Designing an antibody against an antirepressor C-terminal domain

The site on this target, an antirepressor protein C-terminal domain-containing protein, poses a mixed chemical problem. Acidic side chains on a helix lie beside strands and loops bearing aliphatic, aromatic and amide groups. A binder has to cover the nonpolar surface while replacing the hydrogen bonds that polar groups lose when water leaves.

Target sequence: MGRRNHGDYVYTLKQAARLIGYHEHEFIDLMIERGILYQVCLTLYPKAKYLQEKLFIIMTDENQVNHSFVTDKGVNYLRDNL

Starting antibody Fv: VH: QVQLQESGPGLVKPSETLSLTCTVSGFSVSDHSWHWVRQAPGKGLEWLGVILENGNAFYNTPFTSRLTISVDTSKNQFSLKLSSVTAADTAVYYCARPVSYNAFHWGQGTLVTVSS VL: EIVLTQSPDFQSVTPKEKVTITCRASQSSSSSLHWYQQKPDQSPKLLIKHTSQLLSGIPSRFSGSGSGTDFTLTINSLEAEDAATYYCQQASPSSITFGQGTKLEIK

Backbone model:
Amino acid sequence: MGRRNHGDYVYTLKQAARLIGYHEHEFIDLMIERGILYQVCLTLYPKAKYLQEKLFIIMTDENQVNHSFVTDKGVNYLRDNL
Amino acid sequence: QVQLQESGPGLVKPSETLSLTCTVSGFSVSDHSWHWVRQAPGKGLEWLGVILENGNAFYNTPFTSRLTISVDTSKNQFSLKLSSVTAADTAVYYCARPVSYNAFHWGQGTLVTVSS
Amino acid sequence: EIVLTQSPDFQSVTPKEKVTITCRASQSSSSSLHWYQQKPDQSPKLLIKHTSQLLSGIPSRFSGSGSGTDFTLTINSLEAEDAATYYCQQASPSSITFGQGTKLEIK
């Protein structure tokens, strides 16, 4: 379901949505509406404070494209606060 | 009720700088990213760029050398400056905020005419 | 870079008839496709998000479908107030991209 990153599990936005009980588009739309994520073209970035609190991690793929992942801490936070 | 209101001069001379401001009410400009889109008369929609609450801006490729988008949190506004305008820059200019993944809620628009 | 091509560019339509507007993307995208309605002298209004999800307050005669590179907006029984220009929209790697528009007029 999730994948390990440095000993911790991280989740795609789709996987995190499923864990919290949302369809993917509903989850992303809600986070945009609440200013948690914002979009630059194809990429969704979390607000800097959520990166600092390690609720999200940005990982770069082999094509130098950034992707946002939700940590276990992020899943728990969003479950309680969305 | 979130409202987006464009303002600025309706007429700009060629080679000068077009300046527009979007006043946001109902939200803080720190709550969202903010976009500019334009529409030449009788033509389609053209995305210009986006600014994030932290001041980072991203521009559509044709505009990278001429376009500046900025935010003023004390006035709850964001702004557009487009330098070296020509008649091709005549358009209705819209400010917009995201409401969904790559979808927008739009202001009412303001026509800017570039003419001698 | 993604180009959205709508068809037709223009259509004159009799009330109560079914209207179909297509949007073809030059390549598949991971972003969502949306539809806007723009009436004369008004700003665009989001009509359908995520291919097929009607926004609150939009009449049920509107529907959307499609996947991959081919998308469709349908008006099942056209009404006079539906005379407008319709745009499809997606994100591309370096831009937010709109179709060229489809203008509907009432006969």
């Amino acid at each position: 379901m999730g994948r390990r990153n440095h000993g911790d599990y991280v989740y795609t936005l789709k996987q995190a949505a499923r864990l919290i009980g949302y369809h993917e588009h509903e989850f992303i739309d809600l986070m945009i509406e609440r200013g948690i994520l914002y979009q630059v073209c194809l990429t969704l970035y979390p607000k800097a404070k959520y990166l600092q609190e390690k609720l999200f991690i940005i990982m770069t793929d082999e094509n130098q494209v950034n992707h946002s992942f939700v940590t276990d801490k992020g899943v728990n936070y969003l479950r309680d606060n969305l | 009720q979130v409202q987006l209101q464009e303002s600025g001069p309706g007429l700009v001379k060629p080679s000068e700088t077009l300046s527009l401001t979007c006043t946001v009410s109902g939200f803080s400009v720190s709550d969202h990213s903010w976009h500019w889109v334009r529409q030449a008369p009788g033509k389609g929609l053209e995305w210009l760029g986006v600014i994030l609450e932290n001041g980072n801006a991203f521009y559509n490729t044709p505009f990278t050398s001429r376009l500046t988008i900025s935010v003023d949190t004390s006035k709850n506004q964001f702004s557009l400056k487009l330098s070296s305008v020509t008649a091709a820059d005549t358009a209705v200019y819209y400010c917009a905020r995201p409401v969904s993944y790559n979808a927008f809620h739009w202001g009412q628009g303001t026509l800017v005419t570039v003419s001698s | 870079e993604i180009v959205l091509t709508q068809s037709p560019d223009f259509q004159s339509v009799t009330p109560k008839e079914k209207v179909t507007i297509t949007c073809r993307a030059s390549q598949s995208s991971s972003s969502s496709l949306h539809w806007y309605q723009q009436k004369p002298d008004q700003s665009p209004k989001l009509l359908i998000k995520h291919t097929s999800q009607l926004l609150s307050g939009i009449p049920s005669r509107f529907s959307g479908s499609g996947s991959g590179t081919d998308f469709t907006l349908t008006i099942n029984s056209l009404e006079a107030e539906d005379a407008a220009t319709y745009y499809c929209q997606q994100a591309s790697p370096s831009s937010i991209t709109f179709g060229q528009g489809t203008k509907l007029e009432i006969k």

Every structure and outcome here comes from computational prediction, and none is measured. Numbering runs sequentially along each chain. Antibody residues are marked heavy or light, and all others belong to the target.

1. The first variant combines heavy S30->D and light S32->T. The heavy serine, in CDR-H1, makes a backbone hydrogen bond to target K47, while the light serine, in CDR-L1, grazes H25. The pair is predicted to be advantageous and gives the new parent sequence. Heavy D30 makes its backbone bond to Y38 instead, and light T32 packs against H25, plausibly through its added methyl group. Elsewhere, heavy V50 meets V40 and heavy P98 loosens from I32. Neither replacement can be credited alone.

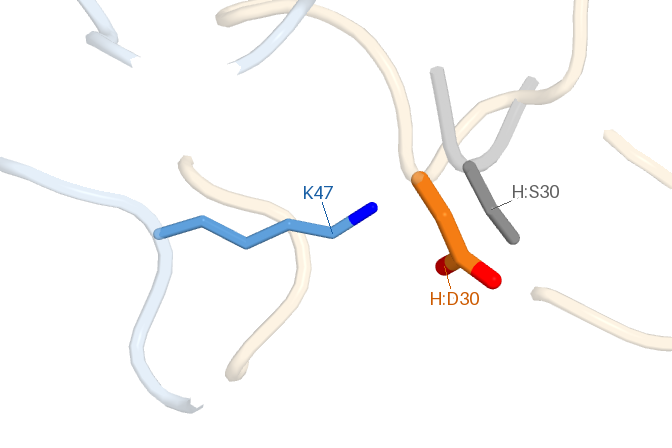
Heavy S30->D near target K47, with the old side chain gray, the new one orange and the target blue. In every panel, a dashed line is a polar contact in that particular model; the discussion ignores those that don't recur across predictions.

2. Heavy V50->L and light S95->Y replace a CDR-H2 valine resting on target V40 and a CDR-L3 serine brushing C41. This variant is expected to be a much weaker binder, so the parent sequence stays. No reliable binding arrangement emerges. Both side chains grow, which may crowd these adjacent target residues.

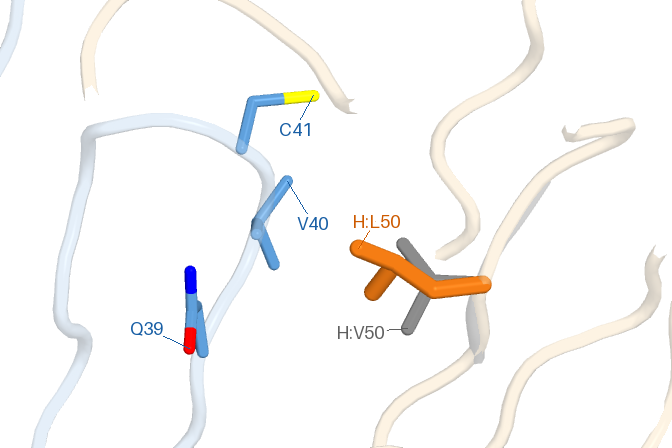
Heavy V50->L, overlaid on the parent's pose, with target Q39, V40 and C41.

3. Heavy N102->Y accompanies light P93->W. The CDR-H3 asparagine lies against target Q39 and bonds to it through the backbone, and the CDR-L3 proline rests on L42. Together the replacements are predicted to be severely damaging, and they are dropped. The antibody cannot be placed with confidence, perhaps because two bulky rings need more room than is available.

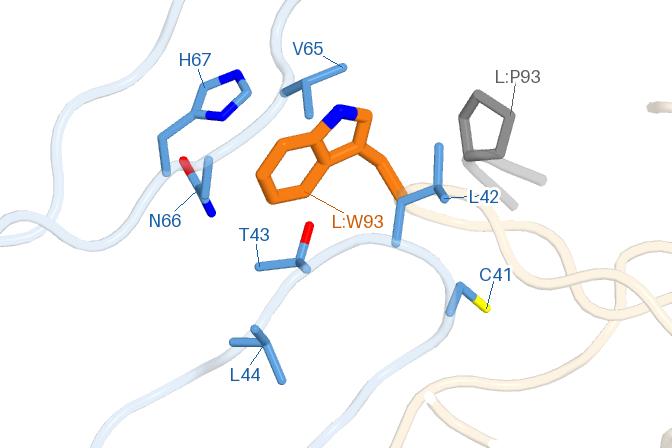
Light P93->W, overlaid on the parent's pose, with target residues including L42, T43 and V65.

4. Next come heavy E53->F and heavy P98->H. The CDR-H2 glutamate leans on target Y38, while the CDR-H3 proline lightly touches I32 and Q39. A far weaker binder is expected, and neither change is kept. The new contacts are too uncertain to explain the result, although removing a proline could loosen CDR-H3.

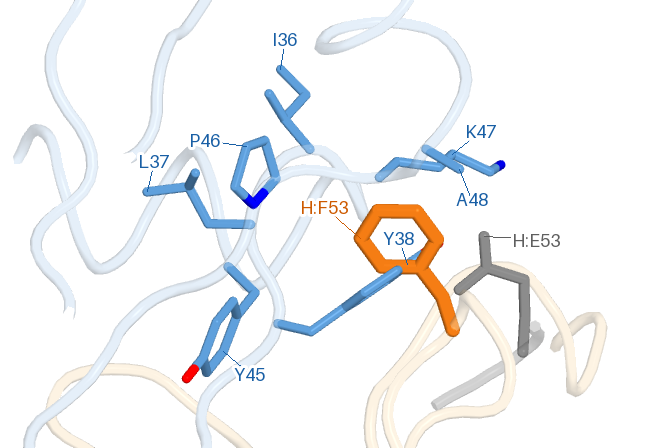
Heavy E53->F, overlaid on the parent's pose, with target residues including Y38, Y45 and K47.

5. Heavy N102->L replaces the asparagine against target Q39, and light S30->P replaces a CDR-L1 serine at the edge of L42. The combination is predicted to be very damaging and is set aside. It has no dependable modelled complex. Leucine lacks the polar amide and proline restricts the backbone, so either could be responsible.

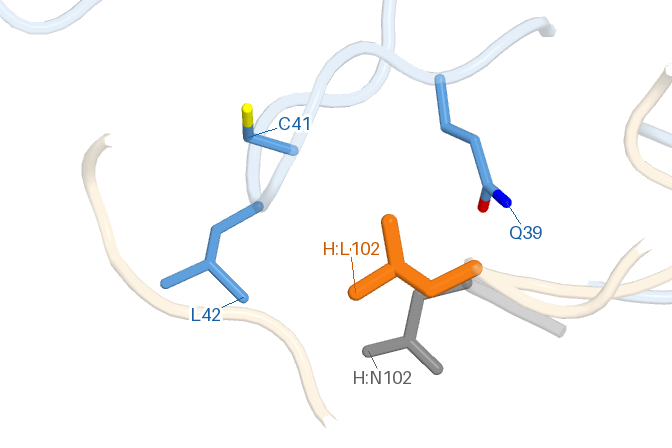
Heavy N102->L with target Q39, C41 and L42.

6. Light P93->R and light S95->P both alter CDR-L3, where the proline contacts target L42 and the serine skims C41. Binding is expected to be much weaker, leaving the parent sequence unchanged. No clear pose is found. Moving a proline two places along may reshape the loop.

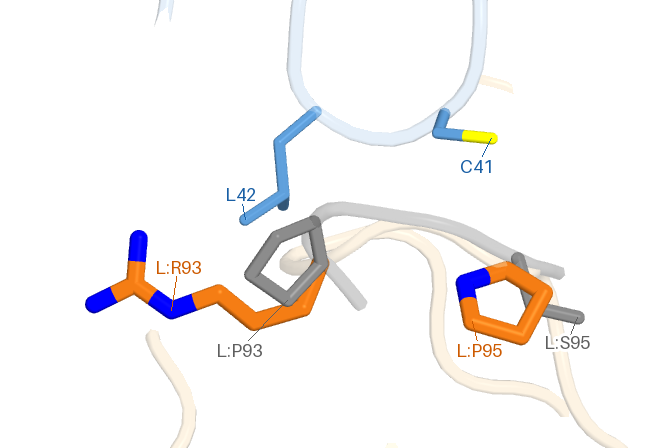
Light P93->R and light S95->P, overlaid on the parent's pose, with target C41 and L42.

7. Heavy H32->M is paired with light K49->Y. The CDR-H1 histidine touches target E33 and hydrogen-bonds to the backbone of I32, while the framework lysine forms a salt bridge with D29. This pair is predicted to be highly damaging and is discarded. The binding geometry is unresolved, but giving up two polar links to the acidic helix at once is a plausible cause.

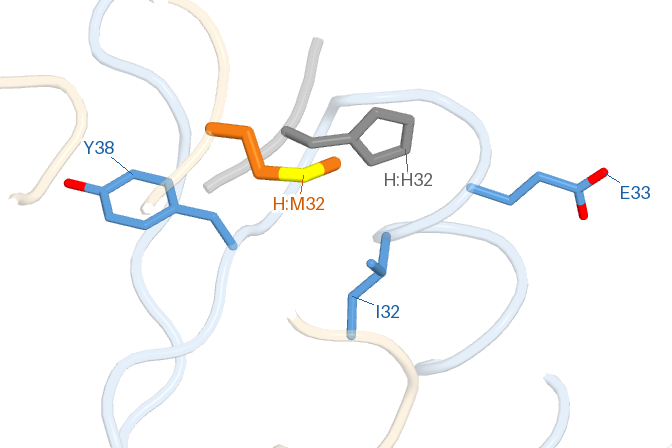
Heavy H32->M with target I32, E33 and Y38.

8. This variant carries heavy Y101->L and light S92->Y. The CDR-H3 tyrosine packs against target I28, Q39 and L44, bonds to the backbone of L42, and uses its own backbone to bond to D29. The CDR-L3 serine just reaches C41 and L42. The variant is expected to be a far weaker binder and is not retained. Without a trustworthy pose, the effect of losing one ring cannot be separated from that of adding another.

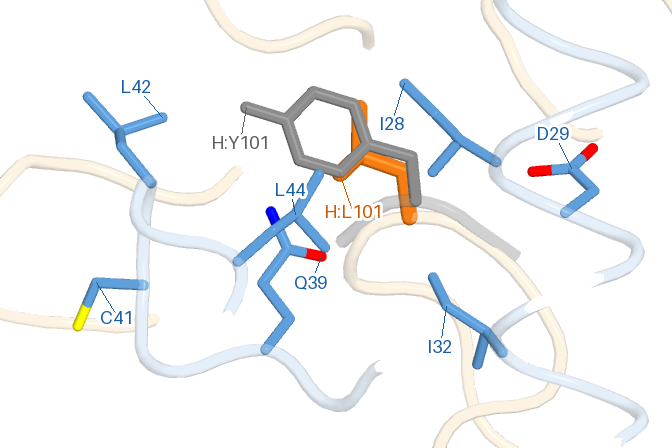
Heavy Y101->L with target residues including I28, D29, Q39 and L44.

9. Heavy Y101->S alone removes the same ring from target I28, Q39 and L44. The replacement is predicted to be advantageous and enters the parent sequence. Serine keeps the backbone bond to D29 and adds a hydrogen bond to Q39. Heavy P98 settles against I32 and heavy N102 bonds to the backbone of C41, although light A91 loses its packing with L42. A small polar residue may let CDR-H3 seat better, which illustrates that a side chain with many contacts need not be the best fit.

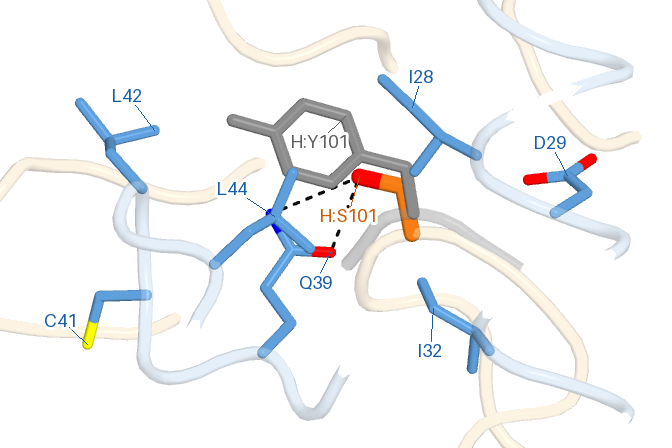
Heavy Y101->S with target residues including D29, I32, Q39 and C41.

10. Heavy H32->F and light P93->Q replace the histidine against target E33 and the proline against L42. The result is expected to be a stronger binder, and both replacements are carried forward. Phenylalanine only brushes I32, E33 and Y38. Glutamine retains L42, reaches V65 and hydrogen-bonds to T43. Its flexible, neutral amide seems suited to this partly polar patch, though its contribution is not isolated.

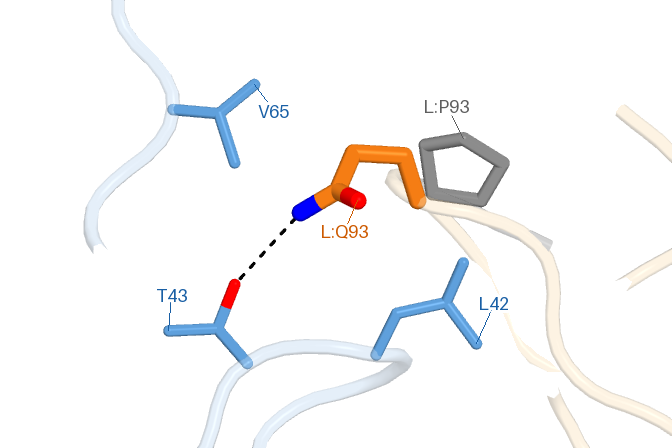
Light P93->Q with target L42, T43 and V65.

11. Heavy N102->P changes the asparagine that now lies on target Q39 and bonds to the backbone of C41. It is predicted to be severely damaging, so asparagine stays. Proline hardly reaches Q39 and cannot donate a hydrogen bond. Heavy L52 and heavy F58 also leave Y45, while heavy S33 gains contact with Y38. The lost bond and a constrained backbone probably both matter.

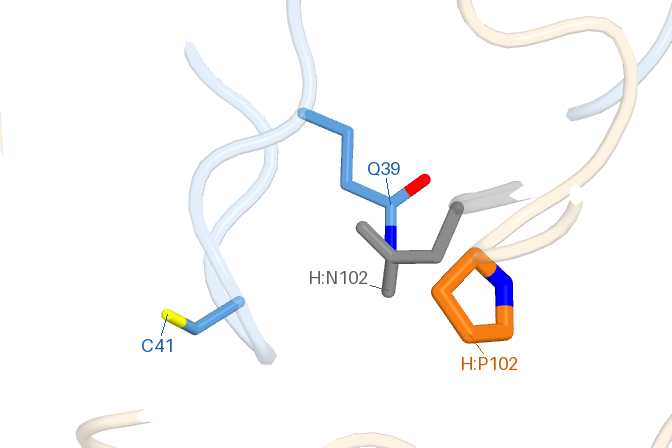
Heavy N102->P with target Q39 and C41.

12. Heavy P98->L is combined with heavy N102->P, altering the residues that contact target I32 and Q39 with C41, respectively. A much weaker binder than the parent sequence is expected, and the pair is dropped. Leucine packs against Q39 instead of I32, and the bond to C41 is absent. Heavy D31 gains a salt bridge to K47, but CDR-H2 loses contacts with V40 and Y45. The added packing apparently cannot make up for the asparagine.

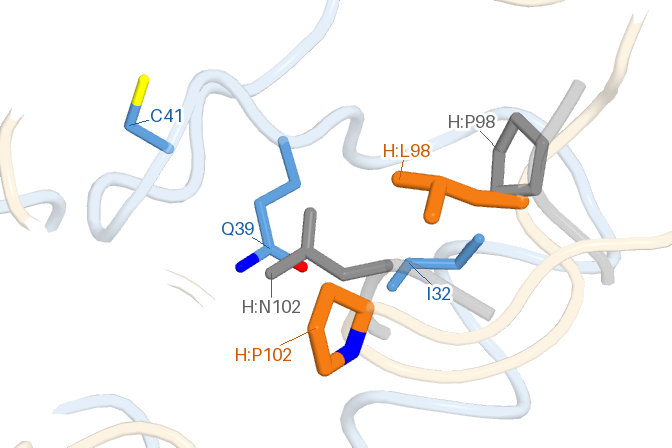
Heavy N102->P and heavy P98->L with target I32, Q39 and C41.

13. Light S30->L and light S92->I replace serines that graze target L42, the second also grazing C41. They are predicted to be very damaging together, and both serines remain. No convincing complex is modelled. Although aliphatic groups suit a leucine in principle, these positions may lack room for them.

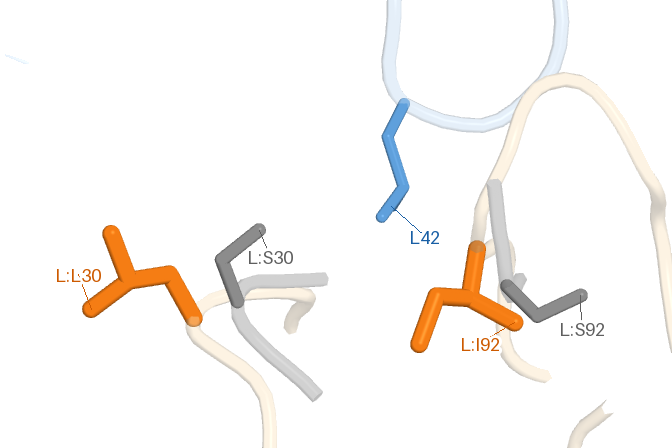
Light S30->L and light S92->I, overlaid on the parent's pose, with target L42.

14. Heavy S33->M lengthens a CDR-H1 residue in marginal contact with target Y38 and Q39. The variant is expected to bind far more weakly and is set aside. Methionine does pack against both, but heavy D30 loses its bond to Y38 and heavy L52 leaves V40 and Y45. The extra bulk seems to gain local contact by displacing its neighbours.

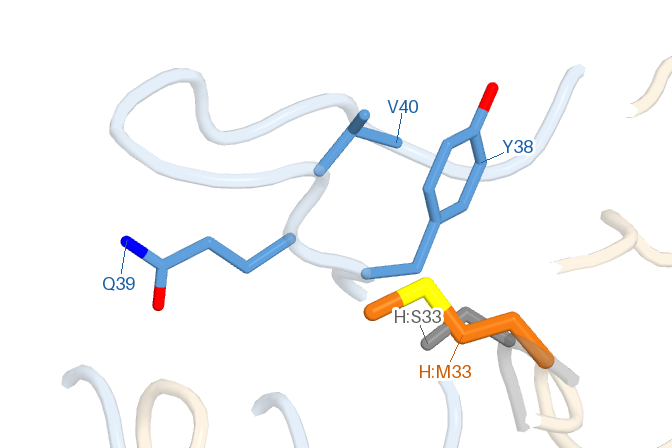
Heavy S33->M with target Y38, Q39 and V40.

15. Heavy F58->V comes with the reversion heavy S101->Y. The CDR-H2 phenylalanine covers target V40 and Y45, and the serine bonds to Q39. The predicted effect is strongly damaging, so the parent sequence stands. Valine reaches only V40. Tyrosine contacts I28, D29, L42 and L44, yet heavy D30, heavy V50 and heavy L52 lose contacts along the strands. Both reduced strand coverage and renewed bulk in CDR-H3 may contribute.

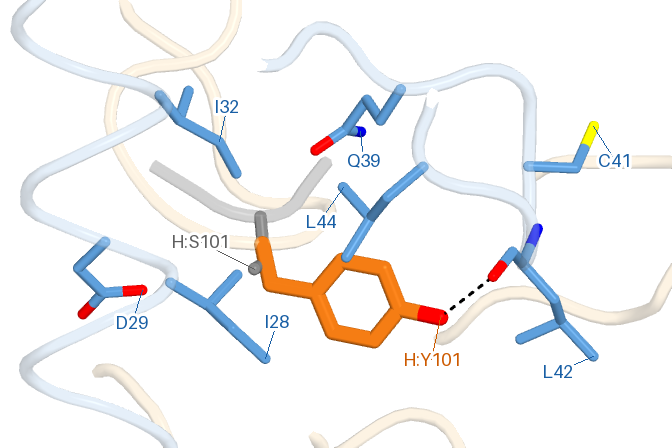
Heavy S101->Y with target residues including I28, D29, L42 and L44.

16. Heavy D30->Y is paired with light H50->Y. The aspartate bonds to target Y38 through its backbone, while the CDR-L2 histidine lies against H25 and D29 and hydrogen-bonds to D29. The pair is predicted to be tolerated, with no clear gain, and the parent sequence is kept. Both tyrosines preserve these interactions, as suits a backbone bond and an exchange between rings that can donate hydrogen bonds. New packing against K47 may offset packing lost at Y45.

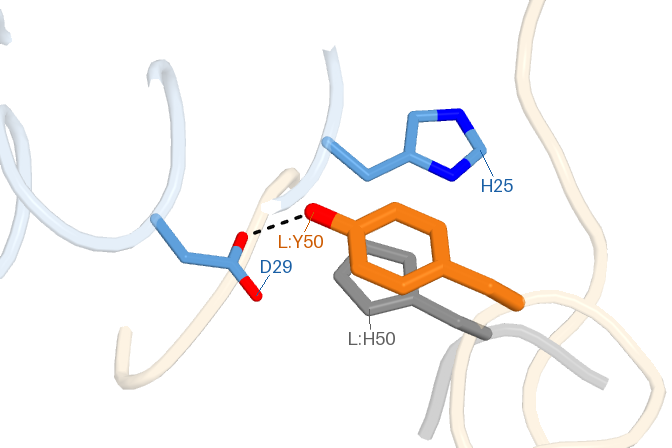
Light H50->Y with target H25 and D29.

The best design overall is variant 10, carrying heavy S30->D, heavy H32->F, heavy Y101->S, light S32->T and light P93->Q. It is expected to be a far stronger binder than the start, with moderate confidence in its modelled interface.

Final sequence: VH: QVQLQESGPGLVKPSETLSLTCTVSGFSVDDFSWHWVRQAPGKGLEWLGVILENGNAFYNTPFTSRLTISVDTSKNQFSLKLSSVTAADTAVYYCARPVSSNAFHWGQGTLVTVSS VL: EIVLTQSPDFQSVTPKEKVTITCRASQSSSSTLHWYQQKPDQSPKLLIKHTSQLLSGIPSRFSGSGSGTDFTLTINSLEAEDAATYYCQQASQSSITFGQGTKLEIK

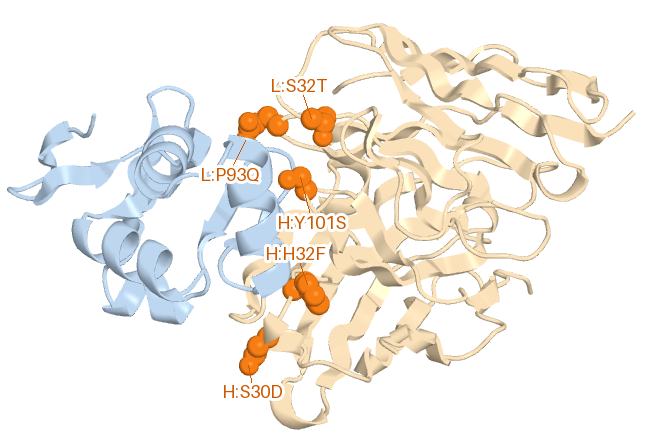
The final complex, with the target pale blue, the antibody pale orange and side chains that differ from the start as orange spheres.

For this target, the predictions favor nonpolar coverage of the strands around Y38, V40 and Y45 by aliphatic heavy V50 and heavy L52 and aromatic heavy F58. Heavy E53 and the backbone of heavy D30 also engage Y38, while heavy W47 and light A91 cover C41. In CDR-H3 they favor heavy P98 against I32 and compact polar residues: heavy S100 at D29, heavy S101 bonding to Q39, and heavy N102 bonding to the backbone of C41. A hydrogen-bonding ring at light position 50 suits H25 and D29, and light Q93 spans L42, T43 and V65.

The predictions argue against methionine at heavy 33, tyrosine at heavy 101 and proline at heavy 102. Enlarging the light-chain serines near C41 and L42 also looks risky, although that evidence comes only from paired replacements. Added bulk is best avoided wherever it costs the neighbouring loops their contacts with the strands.